The target is a bacterial DUF4242 domain-containing protein.

Target sequence: MSLYIIVHSLKVSSEQFSAAMQSEAVPELAKAMSSGATPAKCLKSWNPLPYGKTDTFICLWEANNPSDIEATLGPDMLGMITCDPMQVDEIDWADVAKAAI

Starting minibinder sequence: SREESVIAILRWNLSQARENLAIARSPIRIPREGLEYQRRAAKLYIAQARRYIRKYPGDRRIVRVARRNLPELQRILREIRAVIRARS

Modelled complex:
């Protein structure tokens, strides 16, 4: 399992994206993808839309392969957002600070 | 269940609207595009609550939560609009 950051670009308006996130299917999908019941696990998302960054949504994923993230998102979501996962390592600056002492 | 999913959406919408208003009122002036997003999101949440009342009129729990959301969401919408006007 590896960590991936995805800076999604919206392919649709922020209104259309927000309306899609109101689907009755979303709470069950959120439960499934946060628990590891889907091919990839979504750990966290950051929503910059209320701050005026109206074309972006950011996610952190745990997956074996980038294709597992695409499989989890599915065609409807991929029609609304881009998906170009960037593999990353996590740096916890508190841990770095502790090691310096 | 569908009832649990709908209630989760209703609760999430109110939580988001409250957080958005807190962002709008913060000392850091956000761009107008962010305020306009927040205004449109509040309108969407109101419309969604009204839609659920019409769609599930026999579900007492859904109707109760949706109806409790409406006055708060309407207040939040008015307050977001006021922030926008003050910055015009």
């Amino acid at each position: 399992m590896s960590l991936y950051i995805i800076v999604h670009s919206l392919k649709v308006s922020s209104e259309q994206f927000s309306a899609a996130m109101q689907s009755e299917a979303v709470p069950e999908l959120a439960k499934a993808m946060s628990s590891g019941a889907t091919p990839a696990k979504c750990l966290k998302s950051w929503n910059p839309l209320p701050y005026g960054k109206t074309d972006t949504f950011i996610c952190l994923w745990e997956a074996n392969n980038p294709s597992d993230i695409e499989a989890t998102l599915g065609p409807d979501m991929l029609g609304m957002i881009t998906c170009d996962p960037m593999q990353v390592d996590e740096i916890d600056w508190a841990d770095v600070a502790k090691a310096a002492i | 269940s569908r009832e649990e999913s709908v209630i989760a959406i209703l609760r999430w919408n109110l939580s988001q609207a409250r957080e958005n208003l807190a962002i709008a009122r913060s000392p850091i002036r956000i761009p107008r595009e962010g305020l306009e997003y927040q205004r449109r999101a509040a309108k969407l949440y109101i419309a969604q609550a009204r839609r659920y009342i019409r769609k599930y009129p026999g579900d007492r729990r859904i109707v109760r939560v949706a109806r409790r959301n409406l006055p708060e969401l309407q207040r939040i919408l008015r307050e977001i609009r006021a922030v926008i006007r003050a910055r015009s």

All structures and binding effects described here are computed predictions, not measurements.

## Mutant 1: R2Y

R2Y replaces Arg2, which grazes the target's Glu24 from the binder's first helix. The model expects binding to fall relative to the parent, meaning the best design so far. The mutant cannot be placed reliably on the target. Losing a positive charge near Glu24 may contribute.

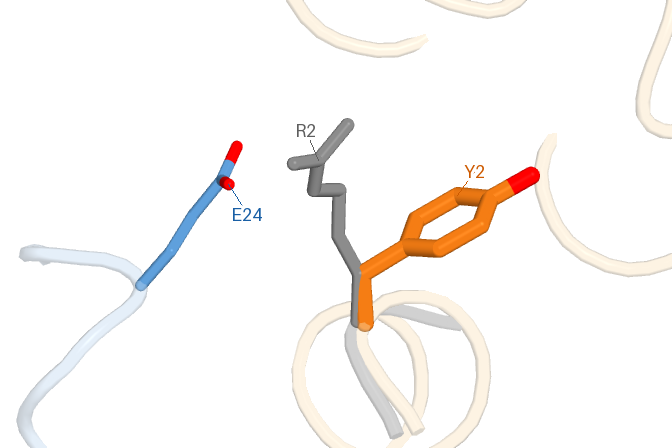
R2Y overlaid on the parent's pose near Glu24, with the old side chain gray, the new one orange and target residues blue. Here and below, any dashes link polar atoms that lie close in one sampled model; the text counts only contacts that most of the models share.

## Mutant 2: R40H

R40H changes a second-helix arginine that lightly contacts the target's Ser14 and Glu15. This mutant is predicted to bind more loosely, and its pose is uncertain. Histidine, shorter and mostly neutral, may be a poorer partner for Glu15.

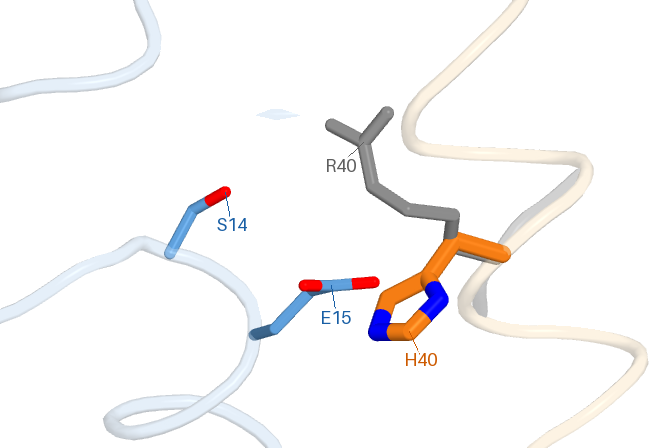
R40H overlaid on the parent's pose near the target's Ser14 and Glu15.

## Mutant 3: A41E

Ala41, in the second helix, has no stable contact with the target. When A41E is applied, modelled binding strengthens greatly, and the mutant becomes the parent. Glu41 hydrogen-bonds to the target's Ser18, while the binder's Tyr37 gives up its bond to that serine. The binder's Gln48 also gains a hydrogen bond to the target's Gln22. The long carboxylate side chain probably supplies a good acceptor where alanine offers none.

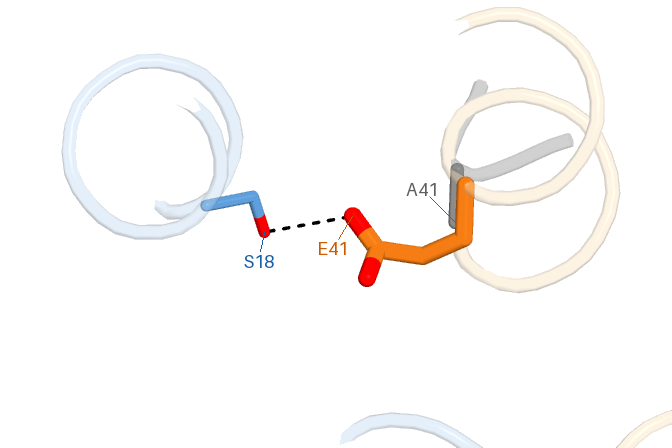
A41E beside the target's Ser18.

## Mutant 4: E36Q and Y52K

Both replacements lie in the second helix, where Glu36 makes no lasting target contact and Tyr52 rests against the target's Glu24. The binder with E36Q and Y52K is expected to bind more avidly than the parent, and both are carried forward. Gln36 remains out of contact, whereas Lys52 forms a salt bridge with Glu24. The binder's Gln48 trades its hydrogen bonds to the target's Gln22 for packing. The charge pair is a plausible cause of the gain, although neither replacement is tested alone.

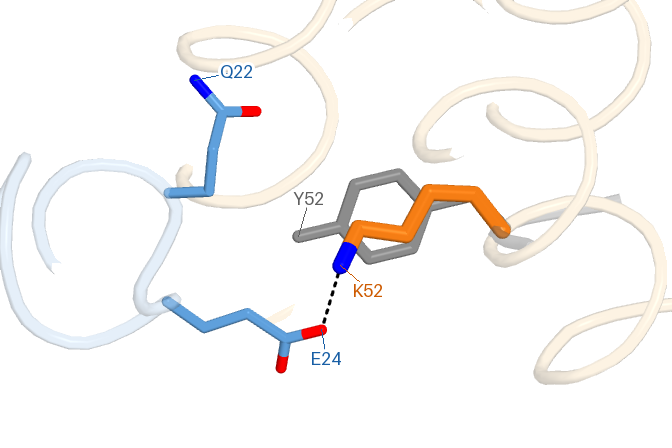
Y52K with the target's Gln22 and Glu24.

## Mutant 5: I23A and K55R

Ile23, in the first helix, lies against the target's Tyr51, and Lys55, in the second, forms a salt bridge with the target's Glu24. Under I23A and K55R, predicted binding is essentially unaffected, so the parent stays. Ala23 still meets Tyr51 and Arg55 preserves the bridge, which may explain the tolerance.

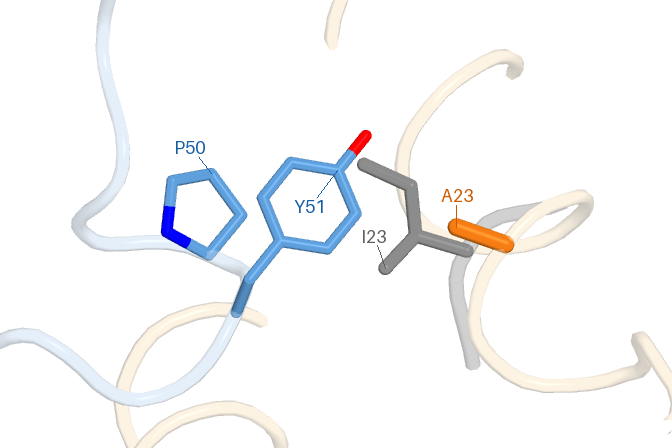
I23A with the target's Pro50 and Tyr51.

## Mutant 6: P31I and G34L

The binder's loop residue Pro31 brushes the target's Tyr51, and Gly34, in the second helix, sits lightly against the target's Leu49 through Gly52. It would seem that P31I and G34L leave predicted affinity far lower. No dependable pose emerges. Leucine may crowd a close approach that glycine permits, or losing proline may loosen the loop; the pair cannot distinguish these.

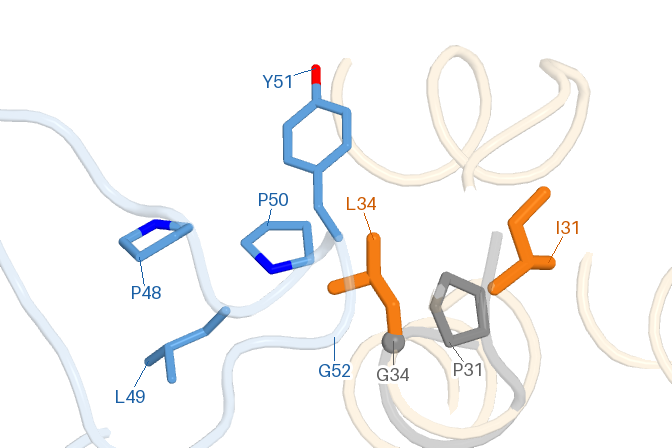
G34L and P31I overlaid on the parent's pose near the target's Pro48 through Gly52.

## Mutant 7: V6R and Y56Q

Val6, in the first helix, and the loop residue Tyr56 both lean on the target's Glu24, and Tyr56 also hydrogen-bonds to it. For V6R and Y56Q, the model expects binding to fall. The binder's Arg6 and Arg2 form salt bridges with Glu24, but Gln56 disengages and Lys52 loses its bridge. Additional positive charges may simply compete for the same carboxylate without making up for the tyrosine.

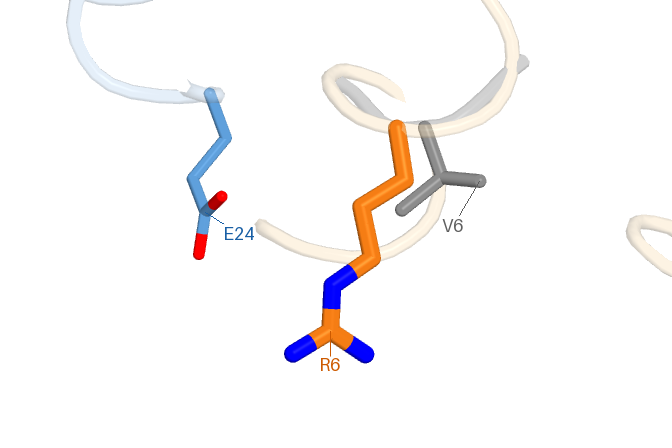
V6R beside the target's Glu24.

## Mutant 8: I9L and R40Y

Ile9, in the first helix, contacts the target's Gln22, Glu24 and Pro27, while Arg40 now lies along the target's Glu15 in a salt bridge. With I9L and R40Y, the binder is predicted to hold the target more tightly, and it becomes the parent. Leu9 keeps the same partners, and Tyr40 rests on Glu15 and hydrogen-bonds to its backbone. The binder's Glu4 gains a salt bridge with the target's Lys31, and its Ser5 a hydrogen bond to the target's Glu28. Either replacement may improve how the helices sit.

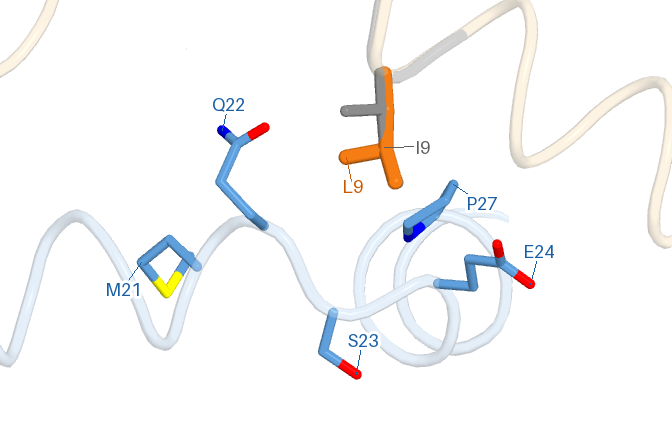
I9L with the target's Met21 through Glu24 and Pro27.

## Mutant 9: Y40R and Y45F

In the second helix, Tyr40 contacts the target's Glu15 and bonds to its backbone, and Tyr45 lies against the target's Gln22. When Y40R and Y45F are applied, modelled binding weakens sharply. Arg40 only skims Glu15, while Phe45 still meets Gln22. The binder's Leu9 also leaves the target's Pro27. The lost backbone bond is a likely contributor, but the missing hydroxyl at position 45 may matter too.

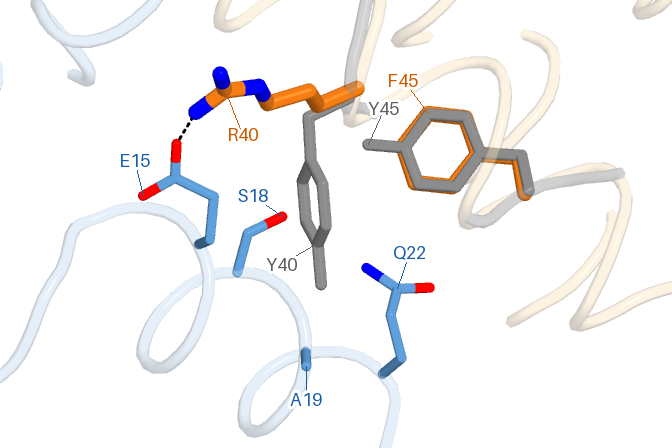
Y40R and Y45F with the target's Glu15, Ser18, Ala19 and Gln22.

## Mutant 10: S1K and E33L

Ser1, at the binder's N-terminus, makes slight contact with the target's Glu28 and Lys31, as does Glu33, in the second helix, with the target's Gly52 and Thr54. The binder with S1K and E33L is expected to bind far less avidly than the parent. Its position on the target is unresolved, and such marginal contacts do not explain so large a loss.

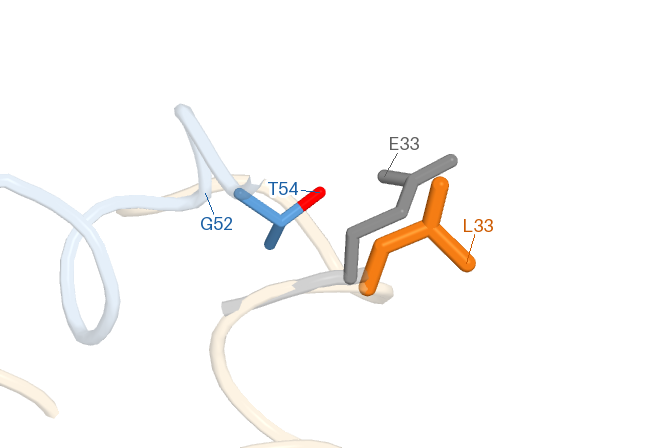
E33L overlaid on the parent's pose near the target's Gly52 and Thr54.

## Mutant 11: S5R and Y40R

Ser5, in the first helix, sits against the target's Pro27 and hydrogen-bonds to its Glu28, while Tyr40 engages its Glu15. Under S5R and Y40R, predicted binding is much worse. Arg5 lies across Pro27 and Glu28 without the hydrogen bond, and Arg40 bonds to the target's Ser14 instead of Glu15. The binder's Glu4 and Leu9 also lose contacts, suggesting that the first helix shifts. This mutant shares Y40R with mutant 9, which points to a role for Tyr40 without isolating it.

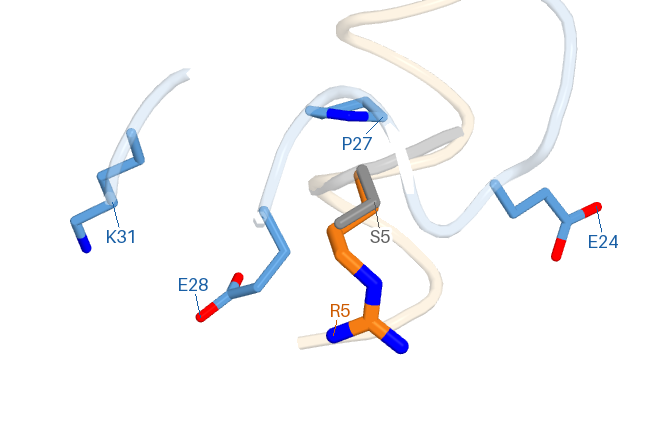
S5R with the target's Glu24, Pro27, Glu28 and Lys31.

## Mutant 12: Y37V

Tyr37, in the second helix, spans the target's Ser14, Ser18, Leu49 and Pro50. It would seem that Y37V leaves computed affinity far lower, and the model finds no trustworthy arrangement of the complex. Valine is probably too short to bridge the two target segments, and its branching is also less suited to a helix.

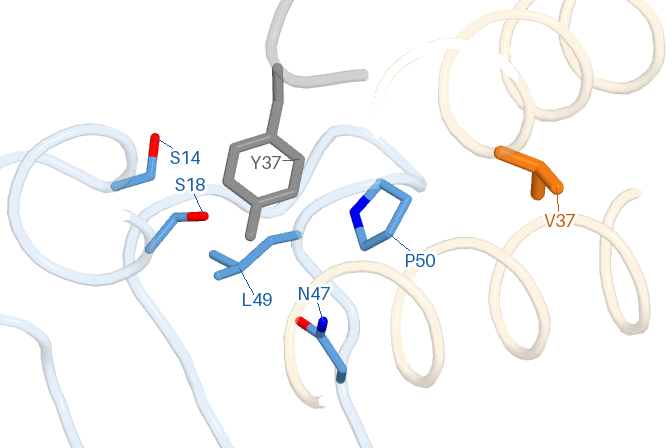
Y37V overlaid on the parent's pose near the target's Ser14, Ser18, Asn47, Leu49 and Pro50.

## Mutant 13: S5D and I23L

Ser5 contacts the target's Pro27 and Glu28, and Ile23 now rests on the target's Pro50 and Tyr51. For S5D and I23L, the model expects binding to fall. Leu23 keeps both partners. Asp5 forms a salt bridge with the target's Lys31, but the binder's Glu4 loses its own, and the new carboxylate lies close to Glu28. Repulsion in place of a hydrogen bond is a likely cost, though I23L could contribute.

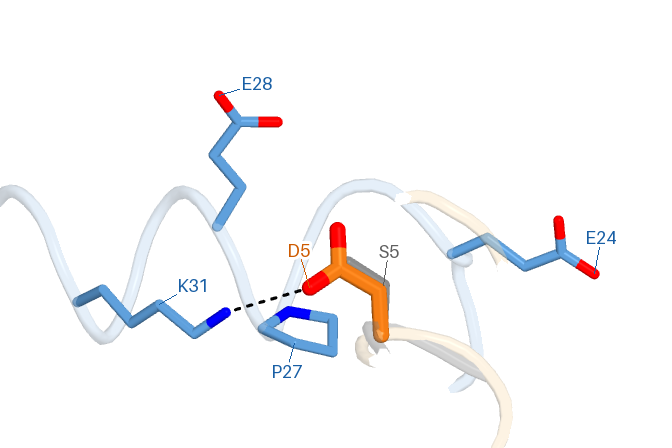
S5D with the target's Glu24, Pro27, Glu28 and Lys31.

## Mutant 14: L9F

Leu9 fits against the target's Gln22, Glu24 and Pro27. With L9F, the binder is predicted to hold the target far more loosely. Phe9 retains only Gln22, and the binder's Glu4 and Ser5 lose their contacts with the target's Lys31, Pro27 and Glu28. The rigid ring probably pushes the start of the first helix away from a site that accommodates leucine or isoleucine.

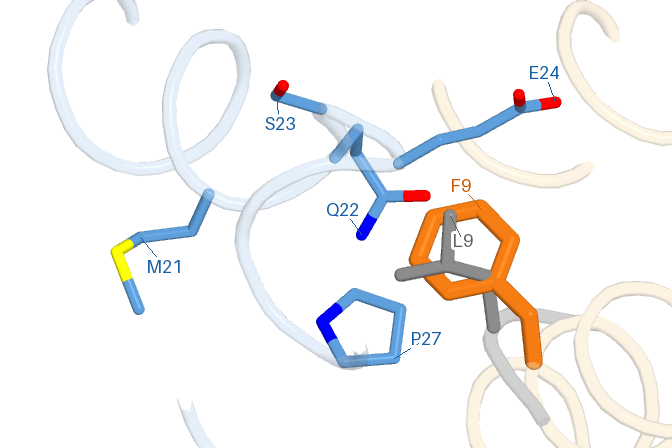
L9F with the target's Met21 through Glu24 and Pro27.

## Mutant 15: I23M and E33N

Ile23 contacts the target's Pro50 and Tyr51, and Glu33 just reaches its Gly52 and Thr54. When I23M and E33N are applied, modelled binding weakens. Asn33 lies against Gly52 and hydrogen-bonds to its backbone, but Met23 loses Pro50, and the binder's Glu41 no longer packs against the target's Ser18. The reduced packing may outweigh the new bond.

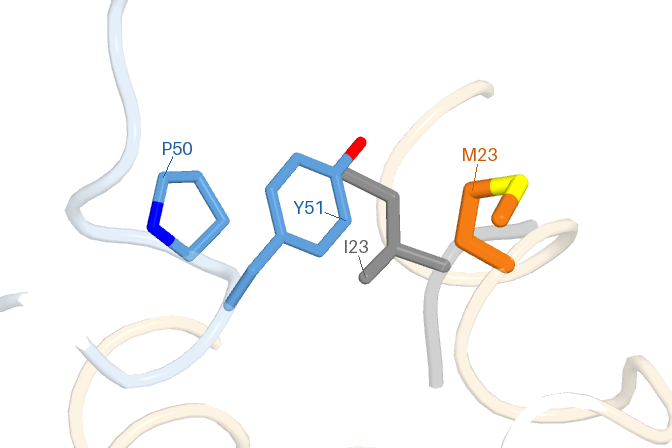
I23M with the target's Pro50 and Tyr51.

## Mutant 16: K55L

In the current parent, Lys55 has only a glancing contact with the target's Glu24. The binder with K55L is expected to bind about as avidly as the parent, which is retained. Leu55 makes no stable contact, and the binder's Lys52 loses its salt bridge with Glu24. Neither lysine's contact appears essential in this setting.

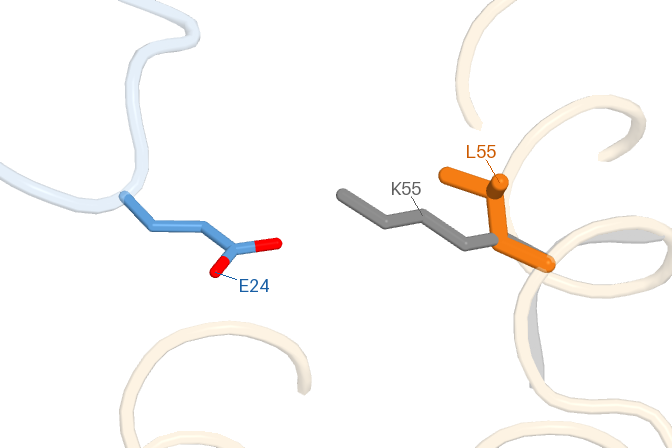
K55L near the target's Glu24.

## Mutant 17: E41S

Glu41 lies against the target's Ser18 and hydrogen-bonds to it. Under E41S, predicted binding is worse. Ser41 scarcely reaches Ser18, and the binder's Tyr40 loses its bond to the backbone of the target's Glu15. Together with mutant 3, this suggests that the position needs reach as well as polarity.

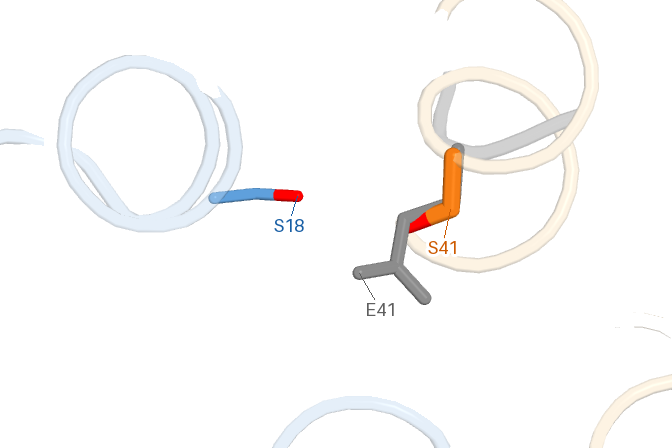
E41S beside the target's Ser18.

## Mutant 18: Y37H

Y37H replaces the tyrosine that covers the target's Ser14, Ser18, Leu49 and Pro50. It would seem that this leaves predicted affinity about where it was, and the parent is kept. His37 loses Ser18 but retains the other partners and adds a hydrogen bond to Ser14. The contrast with valine suggests that a flat ring matters more than tyrosine specifically.

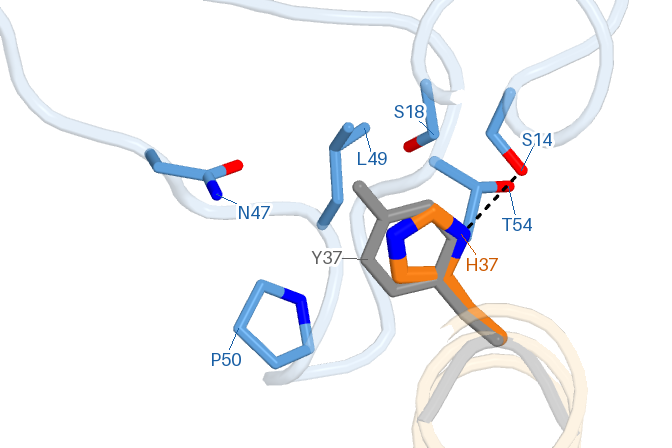
Y37H with the target's Ser14, Ser18, Asn47, Leu49, Pro50 and Thr54.

## Mutant 19: R2V and L44F

Arg2 grazes the target's Glu24, and Leu44, in the second helix, nestles against the target's Ser18, Ala19 and Gln22. For R2V and L44F, the model expects binding to fall. Val2 has no lasting contact, Phe44 loses Ser18, and the binder's Ser5 and Leu9 leave the target's Pro27. The larger ring may shift the helices, but replacing Arg2 alone is also unfavorable in mutant 1, so either could be responsible.

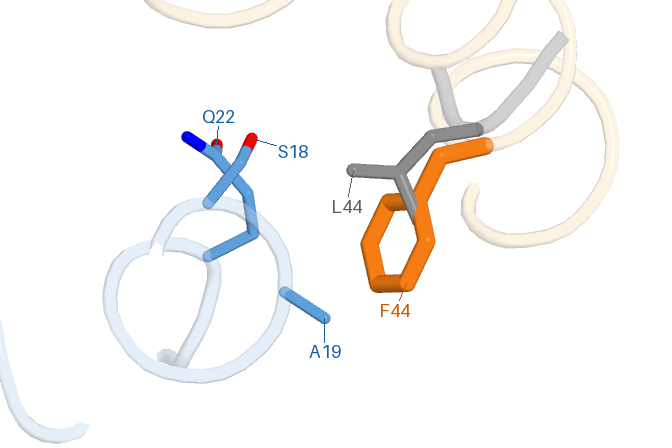
L44F with the target's Ser18, Ala19 and Gln22.

## Final design and target preferences

The best design is mutant 8, which carries I9L, E36Q, R40Y, A41E and Y52K. It is predicted to bind far better than the starting design, with a confidently modelled interface.

Final sequence: SREESVIALLRWNLSQARENLAIARSPIRIPREGLQYQRYEAKLYIAQARRKIRKYPGDRRIVRVARRNLPELQRILREIRAVIRARS

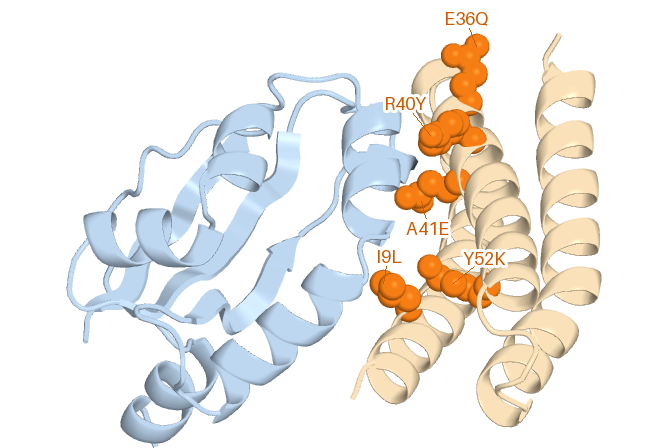
The final complex, with the target pale blue, the binder pale orange and side chains that differ from the start as orange spheres.

The predictions favor a second helix with a flat ring, tyrosine or histidine, at position 37 against the target's Ser14, Leu49 and Pro50, and a long hydrogen-bond acceptor at 41 for the target's Ser18. Evidence from paired replacements also supports Tyr40 along the target's Glu15 and Leu44 against its Ser18, Ala19 and Gln22.

In the first helix, they favor a medium aliphatic side chain at position 9 against the target's Gln22, Glu24 and Pro27 and, less certainly, a small neutral hydrogen-bond donor at 5 for its Glu28. The binder's Val6, Lys52 and Tyr56 surround the target's Glu24, and Arg2 nearby appears worth keeping, whereas position 55 is permissive.

The predictions most clearly disfavor phenylalanine at binder position 9, valine at 37, histidine at 40 and short side chains at 41. Paired replacements further caution against a charge at 5, losing Tyr56, and bulkier residues at Pro31 and Gly34, where the binder closely approaches the target's Leu49 through Gly52.